# A Nanobody Against Rubredoxin, Substitution by Substitution

How does a binder grip a small, acidic protein whose surface is largely loops? Charged side chains are well satisfied by water, and exposed backbone offers hydrogen bonds only to a partner that fits closely. That is the problem posed by this rubredoxin from Sutterellaceae.

Target sequence: MSGMMTNDPLSVLKTLEASRIKPETRMQCKVCGFVYDPAEGCEEWQVPPGTPFAEIPDNYDCPACGCPHHSFIVLDDDEEV

Starting nanobody: DVQLQASGGGSVQAGGSLRLSCVASQNFKSRDAMGWYRQVPGSQRERVALISSLGIIYAGSVEGRFTISRDNAKNSIYLQMNNLKPEDSAVYYCRAIRSRSYWGQGTQVTVSS

Folding the sequences together gives this model.
């Protein structure tokens, strides 16, 4: 995933991101670590439970630190507790 | 339904120290964000400190004097407040953030000159 190929590297990256973001995929704010969990939604943004991160409003920001939604990254599944 | 119980407030002279505690009624994971906020009458509630899995954020006015910490085994966060100033006087609230925000009842901190 070099991003410098003659094929459109942005399009390839978007395809890979889409294939890794499933409806249940959790997303983590890379600034503060807050986790958006689709199973829980987000009441402060009127986002109901079951809403995939890709479907939340573009103006959504992190309810903990206020960073924009593009600061969220896919959370690896290491939820051992 | 999470309940937060804040304690540790009180009156202290300037330069003194206080430690606030906040206990959650259910086990918050380290990835959940938690923090301390304060409010004086007539003003908006301001974020004092925030702790999460990636780090800690402090308000500039308290950096170097206040320390937030988390004890996951006790479902608690703490705020150690050193070198207190009269402008730190406020009602302090703890907050836990998951799908929604949960707020504790406030604890009054009063710093006399």
């Amino acid at each position: 995933m070099s991003g410098m190929m003659t094929n459109d590297p942005l399009s390839v990256l978007k395809t890979l991101e889409a294939s890794r973001i499933k409806p249940e995929t959790r997303m983590q704010c890379k600034v503060c670590g807050f986790v958006y969990d689709p199973a829980e939604g987000c009441e402060e943004w009127q986002v109901p439970p079951g809403t995939p991160f890709a479907e939340i409003p573009d103006n959504y920001d992190c309810p903990a630190c206020g960073c924009p939604h593009h600061s969220f990254i896919v959370l690896d599944d290491d939820e051992e507790v | 339904d999470v309940q937060l119980q804040a304690s540790g407030g009180g009156s202290v002279q300037a330069g003194g120290s206080l430690r606030l505690s906040c206990v959650a009624s259910q086990n918050f994971k380290s990835r959940d964000a938690m923090g301390w906020y304060r409010q004086v009458p007539g003003s908006q509630r301001e974020r004092v400190a925030l702790i999460s899995s990636l780090g800690i954020i402090y308000a500039g006015s308290v950096e170097g004097r206040f320390t937030i910490s988390r004890d996951n085994a006790k479902n608690s966060i703490y705020l150690q407040m050193n070198n207190l100033k009269p402008e730190d006087s406020a009602v302090y609230y703890c907050r836990a953030i998951r799908s929604r925000s949960y707020w504790g009842q406030g604890t009054q901190v009063t710093v006399s000159s």

Every structure and outcome here is a computer prediction, and none has been measured. Numbering runs sequentially along each chain, without an antibody scheme. Each mutant is compared with the working design, the best so far, and all substitutions are in the nanobody.

## 1. Ala33Val

Ala33 lies in CDR1, and its partners are unknown because the starting design cannot be placed reliably. Will the target be bound less tightly in the model after Ala33Val?

Prediction: no, more tightly, and this becomes the working design. Val33 rests against target Phe34 and Ala64. Its branched side chain probably gives that nonpolar patch more to hold than a methyl group does.

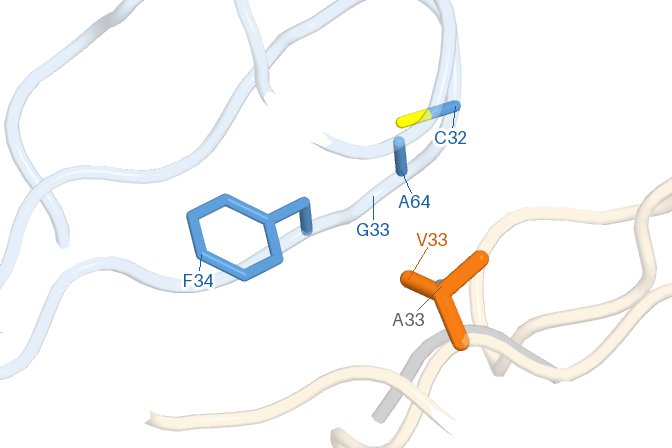
Ala33Val near target Phe34 and Ala64, with the old side chain gray, the new one orange and target residues blue. These views use one predicted model apiece and draw its polar contacts as dashes; the text goes by what most predictions agree on, which may be fewer bonds.

## 2. Ser53Gly

Ser53, in CDR2, only grazes target Gln28. What happens to predicted binding if we introduce Ser53Gly?

Prediction: binding stays about the same, so we keep serine. Gly53 has no lasting partner, while the nanobody's Arg31 picks up target Val81. The serine side chain apparently contributes little here.

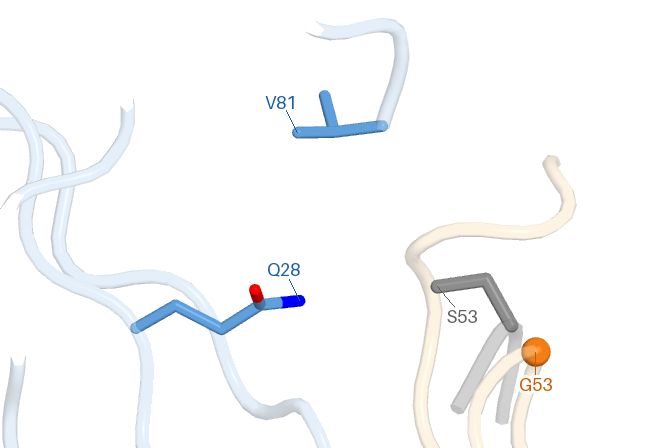
Ser53Gly with target Gln28 and Val81.

## 3. Gly55Ala

Gly55, also in CDR2, makes no persistent contact with the target. Is Gly55Ala expected to enhance or reduce affinity?

Prediction: it enhances affinity, and we carry it forward. Ala55 just brushes target Val31 and Cys32. Elsewhere, Lys29 meets target Val81, Val33 reaches target Cys32, and Arg31 trades its salt bridge with target Glu40 for one with Glu79. Alanine is less flexible than glycine, so it may act by steadying the loop.

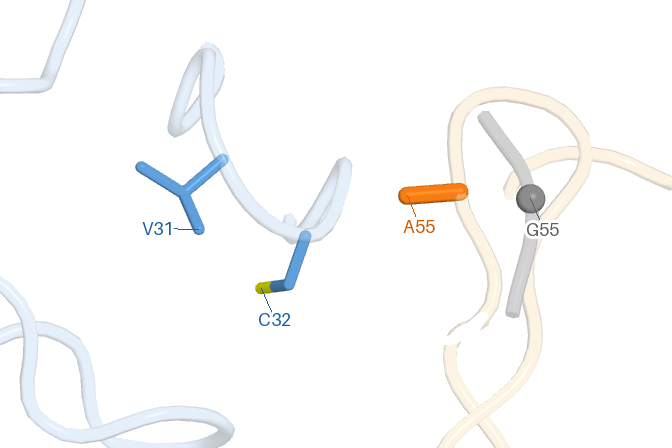
Gly55Ala beside target Val31 and Cys32.

## 4. Arg31Leu

Arg31, in CDR1, hydrogen-bonds to target Gln28 and the Glu80 backbone, pairs with Glu79 and lies against Val81. Should Arg31Leu be considered a predicted gain-of-binding variant?

Prediction: no, binding is roughly neutral, and arginine stays. Leu31 settles on target Val35, and Val33 loses target Cys32. Perhaps nonpolar burial offsets the lost polar bonds, which compete with water anyway.

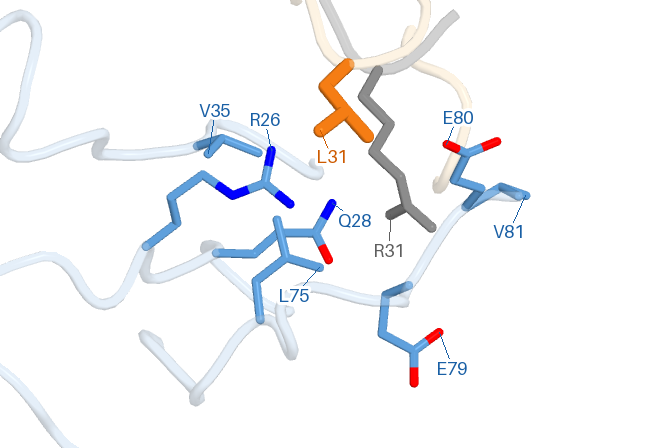
Arg31Leu among target Gln28, Val35, Glu79, Glu80 and Val81.

## 5. Arg95Asn

Arg95, in CDR3, forms a salt bridge with target Glu44 and a hydrogen bond to the Pro63 backbone. Does Arg95Asn cost us anything in modelled binding?

Prediction: yes, binding drops, so we retain arginine. Asn95 holds on to neither partner, presumably because it is both shorter and uncharged.

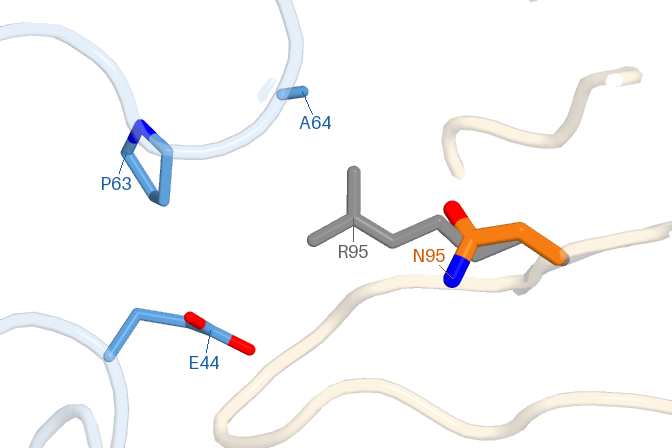
Arg95Asn with target Glu44, Pro63 and Ala64.

## 6. Phe28Leu/Ser99Asp

Phe28, in CDR1, has no stable target contact. Ser99, in CDR3, lies against target Glu40 and bonds backbone to backbone with Glu43. Does Phe28Leu/Ser99Asp bring stronger predicted binding than the working design?

Prediction: no, it about matches, and we adopt neither substitution. Leu28 stays unengaged, and Asp99 keeps serine's contacts. Ser30 gains a bond to the target's Val81 backbone and Arg31 switches from target Glu79 back to Glu40, while Lys29 loses target Val81 and Val33 loses target Cys32. These shifts may cancel.

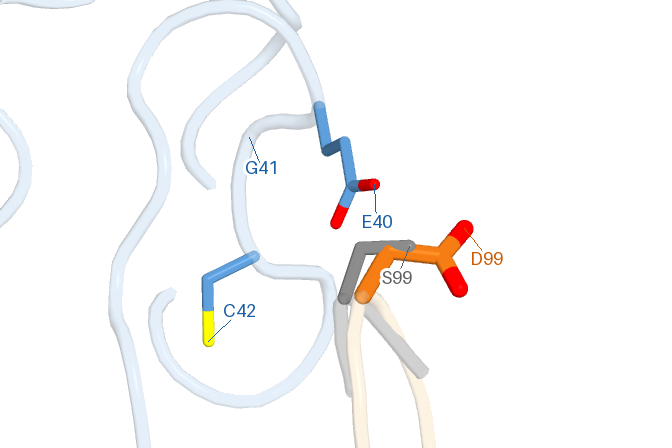
Ser99Asp near target Glu40, Gly41 and Cys42.

## 7. Met34Leu/Ser52Gly/Ile57Leu

Met34, in CDR1, has no regular target partner. In CDR2, Ser52 hydrogen-bonds to the backbone of target Cys32, and Ile57 leans on target Val31 and Cys32. Will modelled binding be looser after Met34Leu/Ser52Gly/Ile57Leu?

Prediction: no, tighter, and all three enter the working design. Leu34 remains unengaged, Gly52 skims target Cys32, and Leu57 skims target Val31, Cys32 and Cys65. Ser53 and Leu54 now bond backbone to backbone with Cys32, although the contacts gained with Gly55Ala disappear. Glycine may let the backbones approach, but we cannot credit any one substitution.

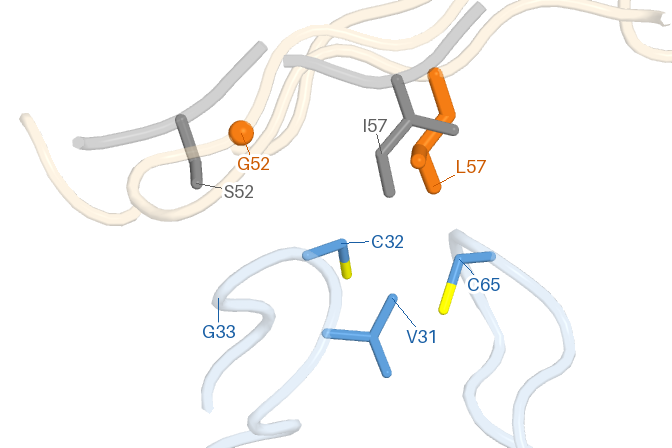
Ser52Gly and Ile57Leu beside target Val31, Cys32 and Cys65.

## 8. Leu54Pro

Leu54, in CDR2, covers target Lys30, Cys32 and Gly33, besides its backbone bond to Cys32. If we introduce Leu54Pro, what does the model say about binding?

Prediction: binding decreases, so leucine stays. Pro54 keeps no steady hold, and Ser53 also loses its backbone bond, though Val33 regains target Cys32. Proline has no amide hydrogen to donate and restricts the backbone, which probably spoils the pairing of these loops.

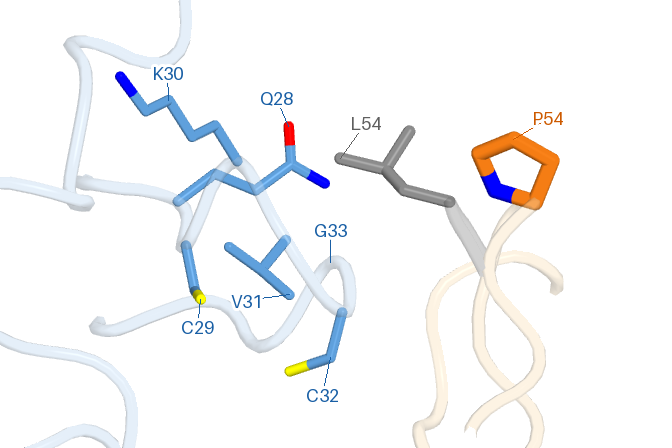
Leu54Pro against target Lys30, Cys32 and Gly33.

## 9. Ser30Lys/Ser53Tyr

Ser30, in CDR1, lightly touches target Glu80 and Val81. Ser53 hydrogen-bonds to target Gln28 and, through its backbone, to Cys32. Should we expect Ser30Lys/Ser53Tyr to raise or lower affinity?

Prediction: it raises affinity, and we keep both. Lys30 lies along target Glu80 and makes a backbone bond with Val81. Tyr53 preserves the Cys32 bond, while Arg31 takes over target Gln28 and recovers Glu79. Added positive charge plausibly suits the target's acidic tail, though the two substitutions are not separated here.

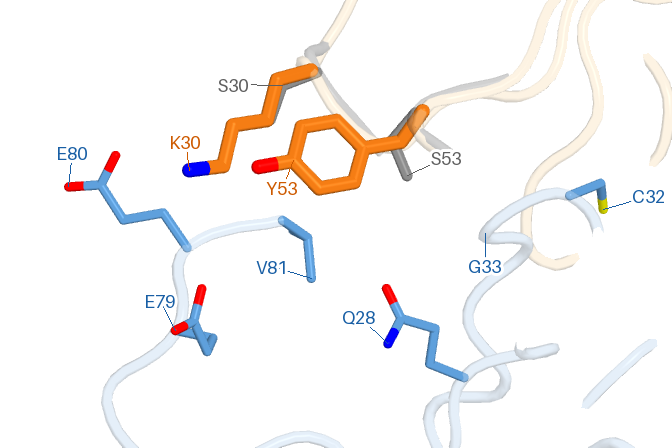
Ser30Lys and Ser53Tyr with target Gln28, Cys32, Glu80 and Val81.

## 10. Asp32Tyr

Asp32, in CDR1, makes no sustained contact with the target. Does Asp32Tyr count as a gain-of-binding variant in the model?

Prediction: no, it loses binding and is set aside. Tyr32 finds no partner either. Arg31 lets go of target Gln28 and Leu75, while Tyr53 gains target Gly33 and Arg98 pairs with target Glu40. The effect seems indirect, perhaps through the shape of CDR1.

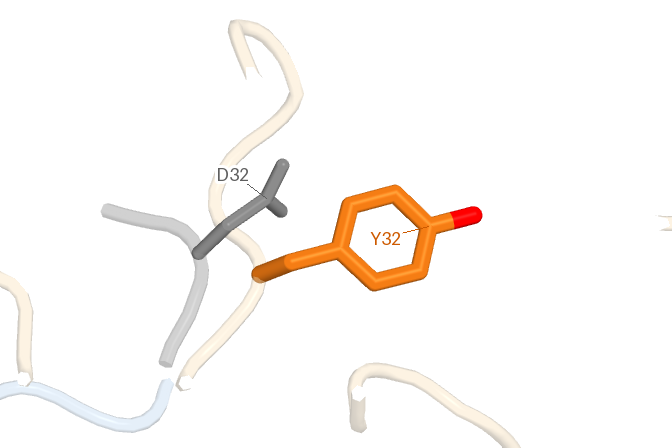
Asp32Tyr, with no target residue close enough to be drawn.

## 11. Lys29Gly/Tyr53Ser/Ser99Asp

Lys29, in CDR1, rests on target Val81. Tyr53 has its backbone bond to target Cys32, and Ser99 adjoins target Glu40 and Glu43. Is there a predicted cost to Lys29Gly/Tyr53Ser/Ser99Asp?

Prediction: yes, a large one, and the working design stands. The model no longer settles on a complex, so contacts cannot explain the loss. Removing a positive charge and adding a negative one probably sits badly with this acidic target.

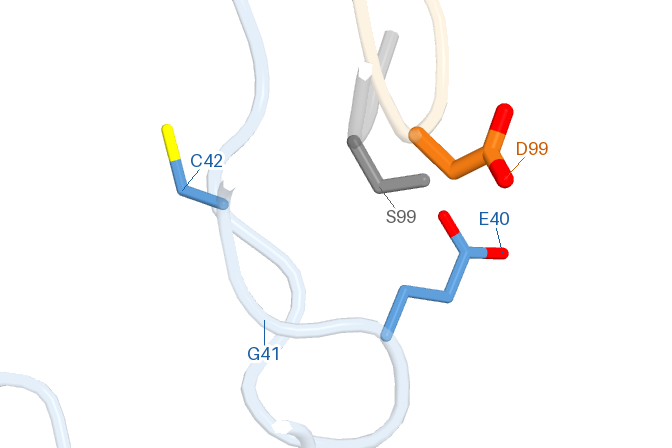
Ser99Asp laid onto the earlier design's pose, near target Glu40, Gly41 and Cys42.

## 12. Phe28Leu/Tyr53Ser/Ser99Asp

Phe28 still has no steady partner, while Tyr53 meets target Cys32 and Ser99 meets target Glu40 and Glu43. Does Phe28Leu/Tyr53Ser/Ser99Asp strengthen computed binding?

Prediction: no, binding weakens, and we pass it over. Leu28 remains unengaged, Ser53 keeps the Cys32 bond and reclaims target Gln28, and Asp99 keeps Glu43 but leaves Glu40. Arg31 abandons target Gln28, Leu75 and Glu79 for Glu40, so a looser grip on the tail may contribute.

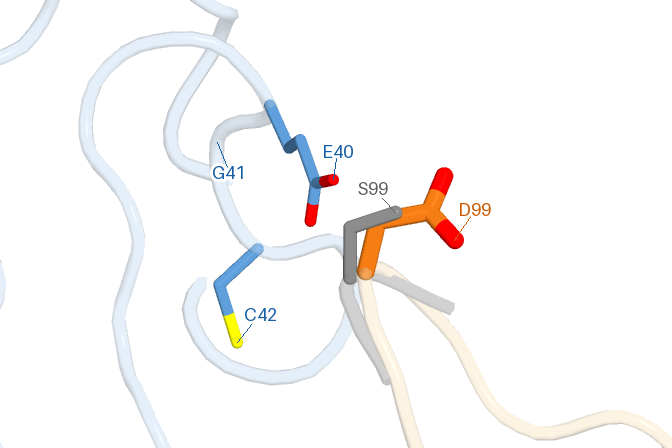
Ser99Asp alongside target Glu40, Gly41 and Cys42.

## 13. Arg31Gln/Tyr53Leu/Arg95Ser

Arg31 now spans target Gln28, Val35, Leu75 and Glu79 through Val81. Tyr53 bonds to target Cys32, and Arg95 to target Glu44 and Pro63. Will the modelled hold be weaker after Arg31Gln/Tyr53Leu/Arg95Ser?

Prediction: yes, far weaker, so none is kept. Gln31 merely grazes Val81, and Ser95 loses both partners. Leu53 retains the backbone bond and adds target Gly33 and Val81. Losing both arginines is the likeliest cause, though their shares are unknown.

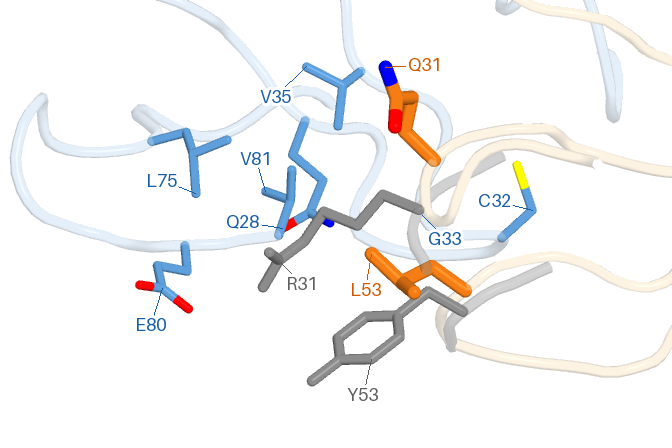
Arg31Gln and Tyr53Leu amid target Gln28, Cys32, Val35 and Val81.

## 14. Ser99Asp

Ser99 sits against target Glu40, its backbone bonded to Glu43. What happens to predicted binding with Ser99Asp alone?

Prediction: binding decreases sharply, and serine stays. The backbone bond survives, but Asp99 puts its negative charge close to Glu40, and Arg31 loses target Gln28 and Glu79. Repulsion is a plausible cause. Yet this substitution is tolerated in mutant 6 and accompanies a smaller loss in mutant 12, both with Phe28Leu, so its cost appears to depend on context.

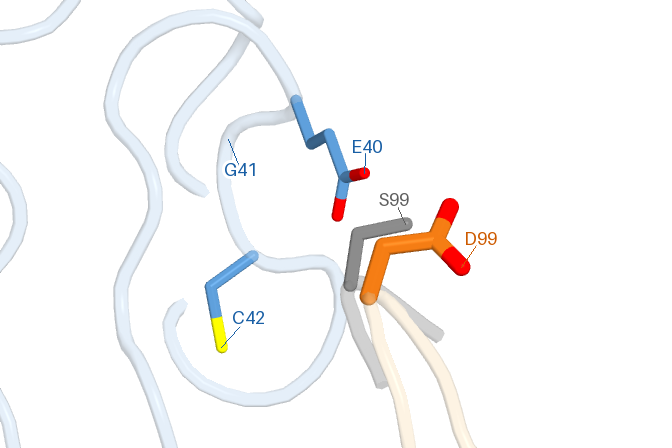
Ser99Asp next to target Glu40, Gly41 and Cys42.

## 15. Lys29Arg/Gly52Arg/Arg100His

Lys29 touches target Val81, Gly52 skims target Cys32, and Arg100, in CDR3, forms a salt bridge with target Glu43. Is Lys29Arg/Gly52Arg/Arg100His expected to enhance or reduce affinity?

Prediction: it reduces affinity greatly and is dropped. No dependable arrangement emerges, so we can only infer why. Arginine may be too bulky at position 52, and mostly neutral histidine is a poor partner for glutamate.

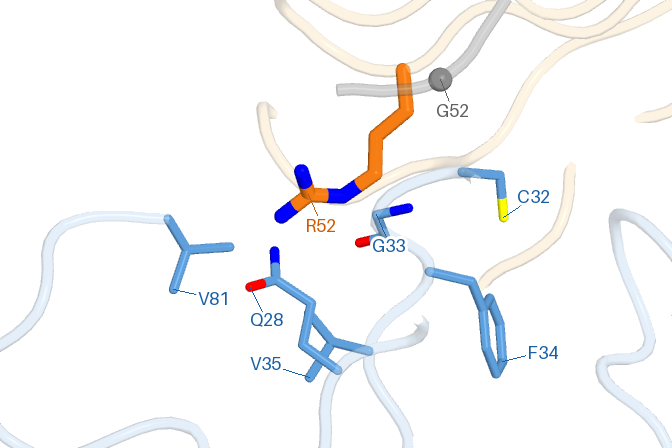
Gly52Arg near target Cys32, Gly33 and Phe34.

## 16. Val33Trp

Val33 nestles against target Phe34 and Ala64. Should we call Val33Trp a predicted gain-of-binding variant?

Prediction: no, it loses a great deal of binding, and valine stays. As with alanine, the model cannot place the nanobody convincingly. The space probably suits a modest side chain, with alanine too small and tryptophan too large.

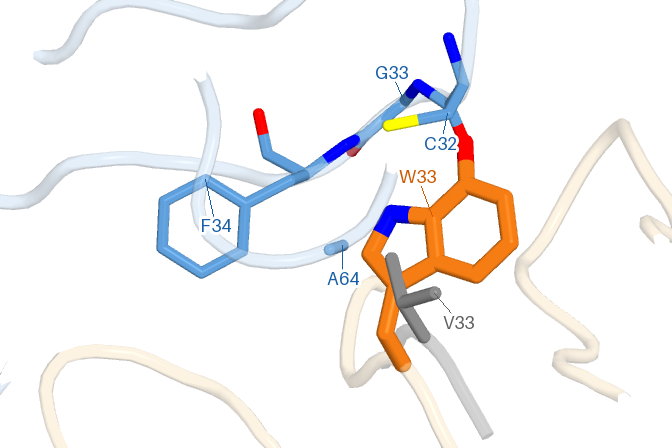
Val33Trp with target Cys32, Gly33, Phe34 and Ala64.

## 17. Arg95Glu

Arg95 still links target Glu44 and the Pro63 backbone. Does Arg95Glu cost any modelled binding?

Prediction: yes, binding falls, and we keep arginine. Glu95 has no lasting contact, Arg100 loses its salt bridge with target Glu43, and framework Arg47 shifts from target Cys65 to Pro63. Since neutral asparagine also weakens predicted binding, the missing arginine may matter more than the added acid.

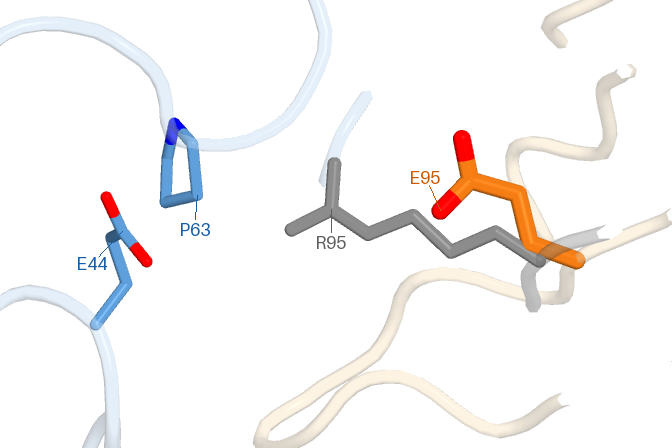
Arg95Glu with target Glu44 and Pro63.

## 18. Leu50Pro

Leu50, in CDR2, presses on target Ala64 and Cys65. Does Leu50Pro give stronger predicted binding than the working design?

Prediction: no, binding weakens, so leucine remains. Pro50 hardly reaches Ala64, and Arg47 loses its bond to that residue's backbone. Tyr37 picks up that backbone and Leu57 settles on target Cys65, apparently without replacing leucine's nonpolar cover.

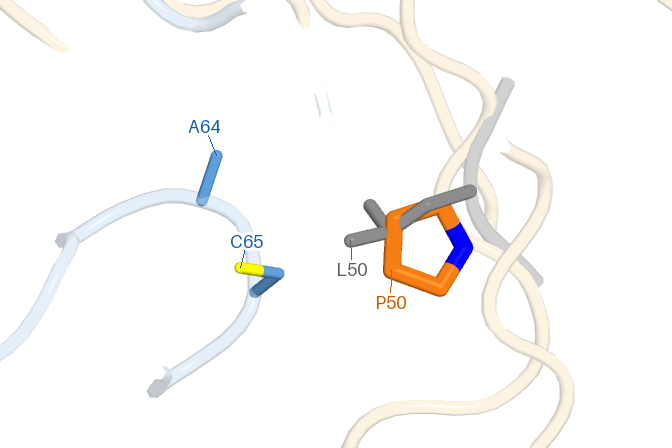
Leu50Pro beside target Ala64 and Cys65.

## What the target wants

The best design overall is mutant 9, which carries Ser30Lys/Ala33Val/Met34Leu/Ser52Gly/Ser53Tyr/Gly55Ala/Ile57Leu. Its predicted binding far exceeds that of the start, although confidence in its interface is only moderate.

Final nanobody: DVQLQASGGGSVQAGGSLRLSCVASQNFKKRDVLGWYRQVPGSQRERVALIGYLAILYAGSVEGRFTISRDNAKNSIYLQMNNLKPEDSAVYYCRAIRSRSYWGQGTQVTVSS

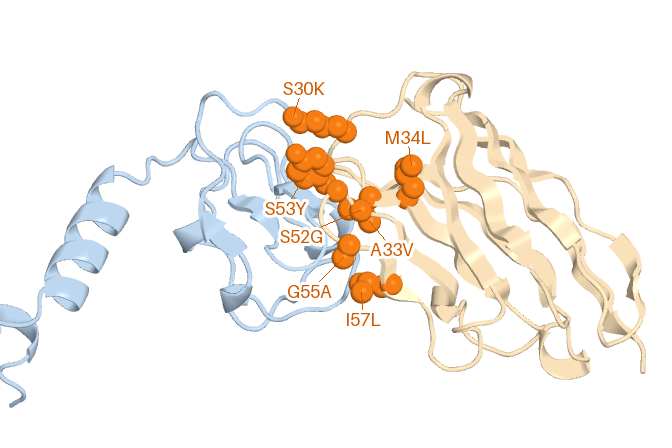
The final complex, with the target pale blue, the nanobody pale orange and side chains that differ from the start as orange spheres.

The predictions favor a closely fitted nonpolar center. The nanobody's Val33 and Ile97 meet target Phe34 and Ala64, Leu50 covers target Ala64 and Cys65, and Arg47 bonds to the backbone there. In CDR2, positions 53 and 54 pair with the backbone of target Cys32, in a loop that carries glycine at 52 and alanine at 55. Position 53 makes that bond with several different side chains.

Around this center, the predictions favor positive charge: Arg95 for target Glu44, Arg100 for target Glu43, and Lys29, Lys30 and Arg31 along the target's acidic tail. The evidence is clearest for Arg95, since leucine can replace Arg31 in an earlier design.

They disfavor tryptophan at nanobody position 33, tyrosine at 32, proline at 50 or 54, and any of the tested replacements for Arg95. At position 99, beside target Glu40, they favor keeping a small neutral serine and avoiding aspartate.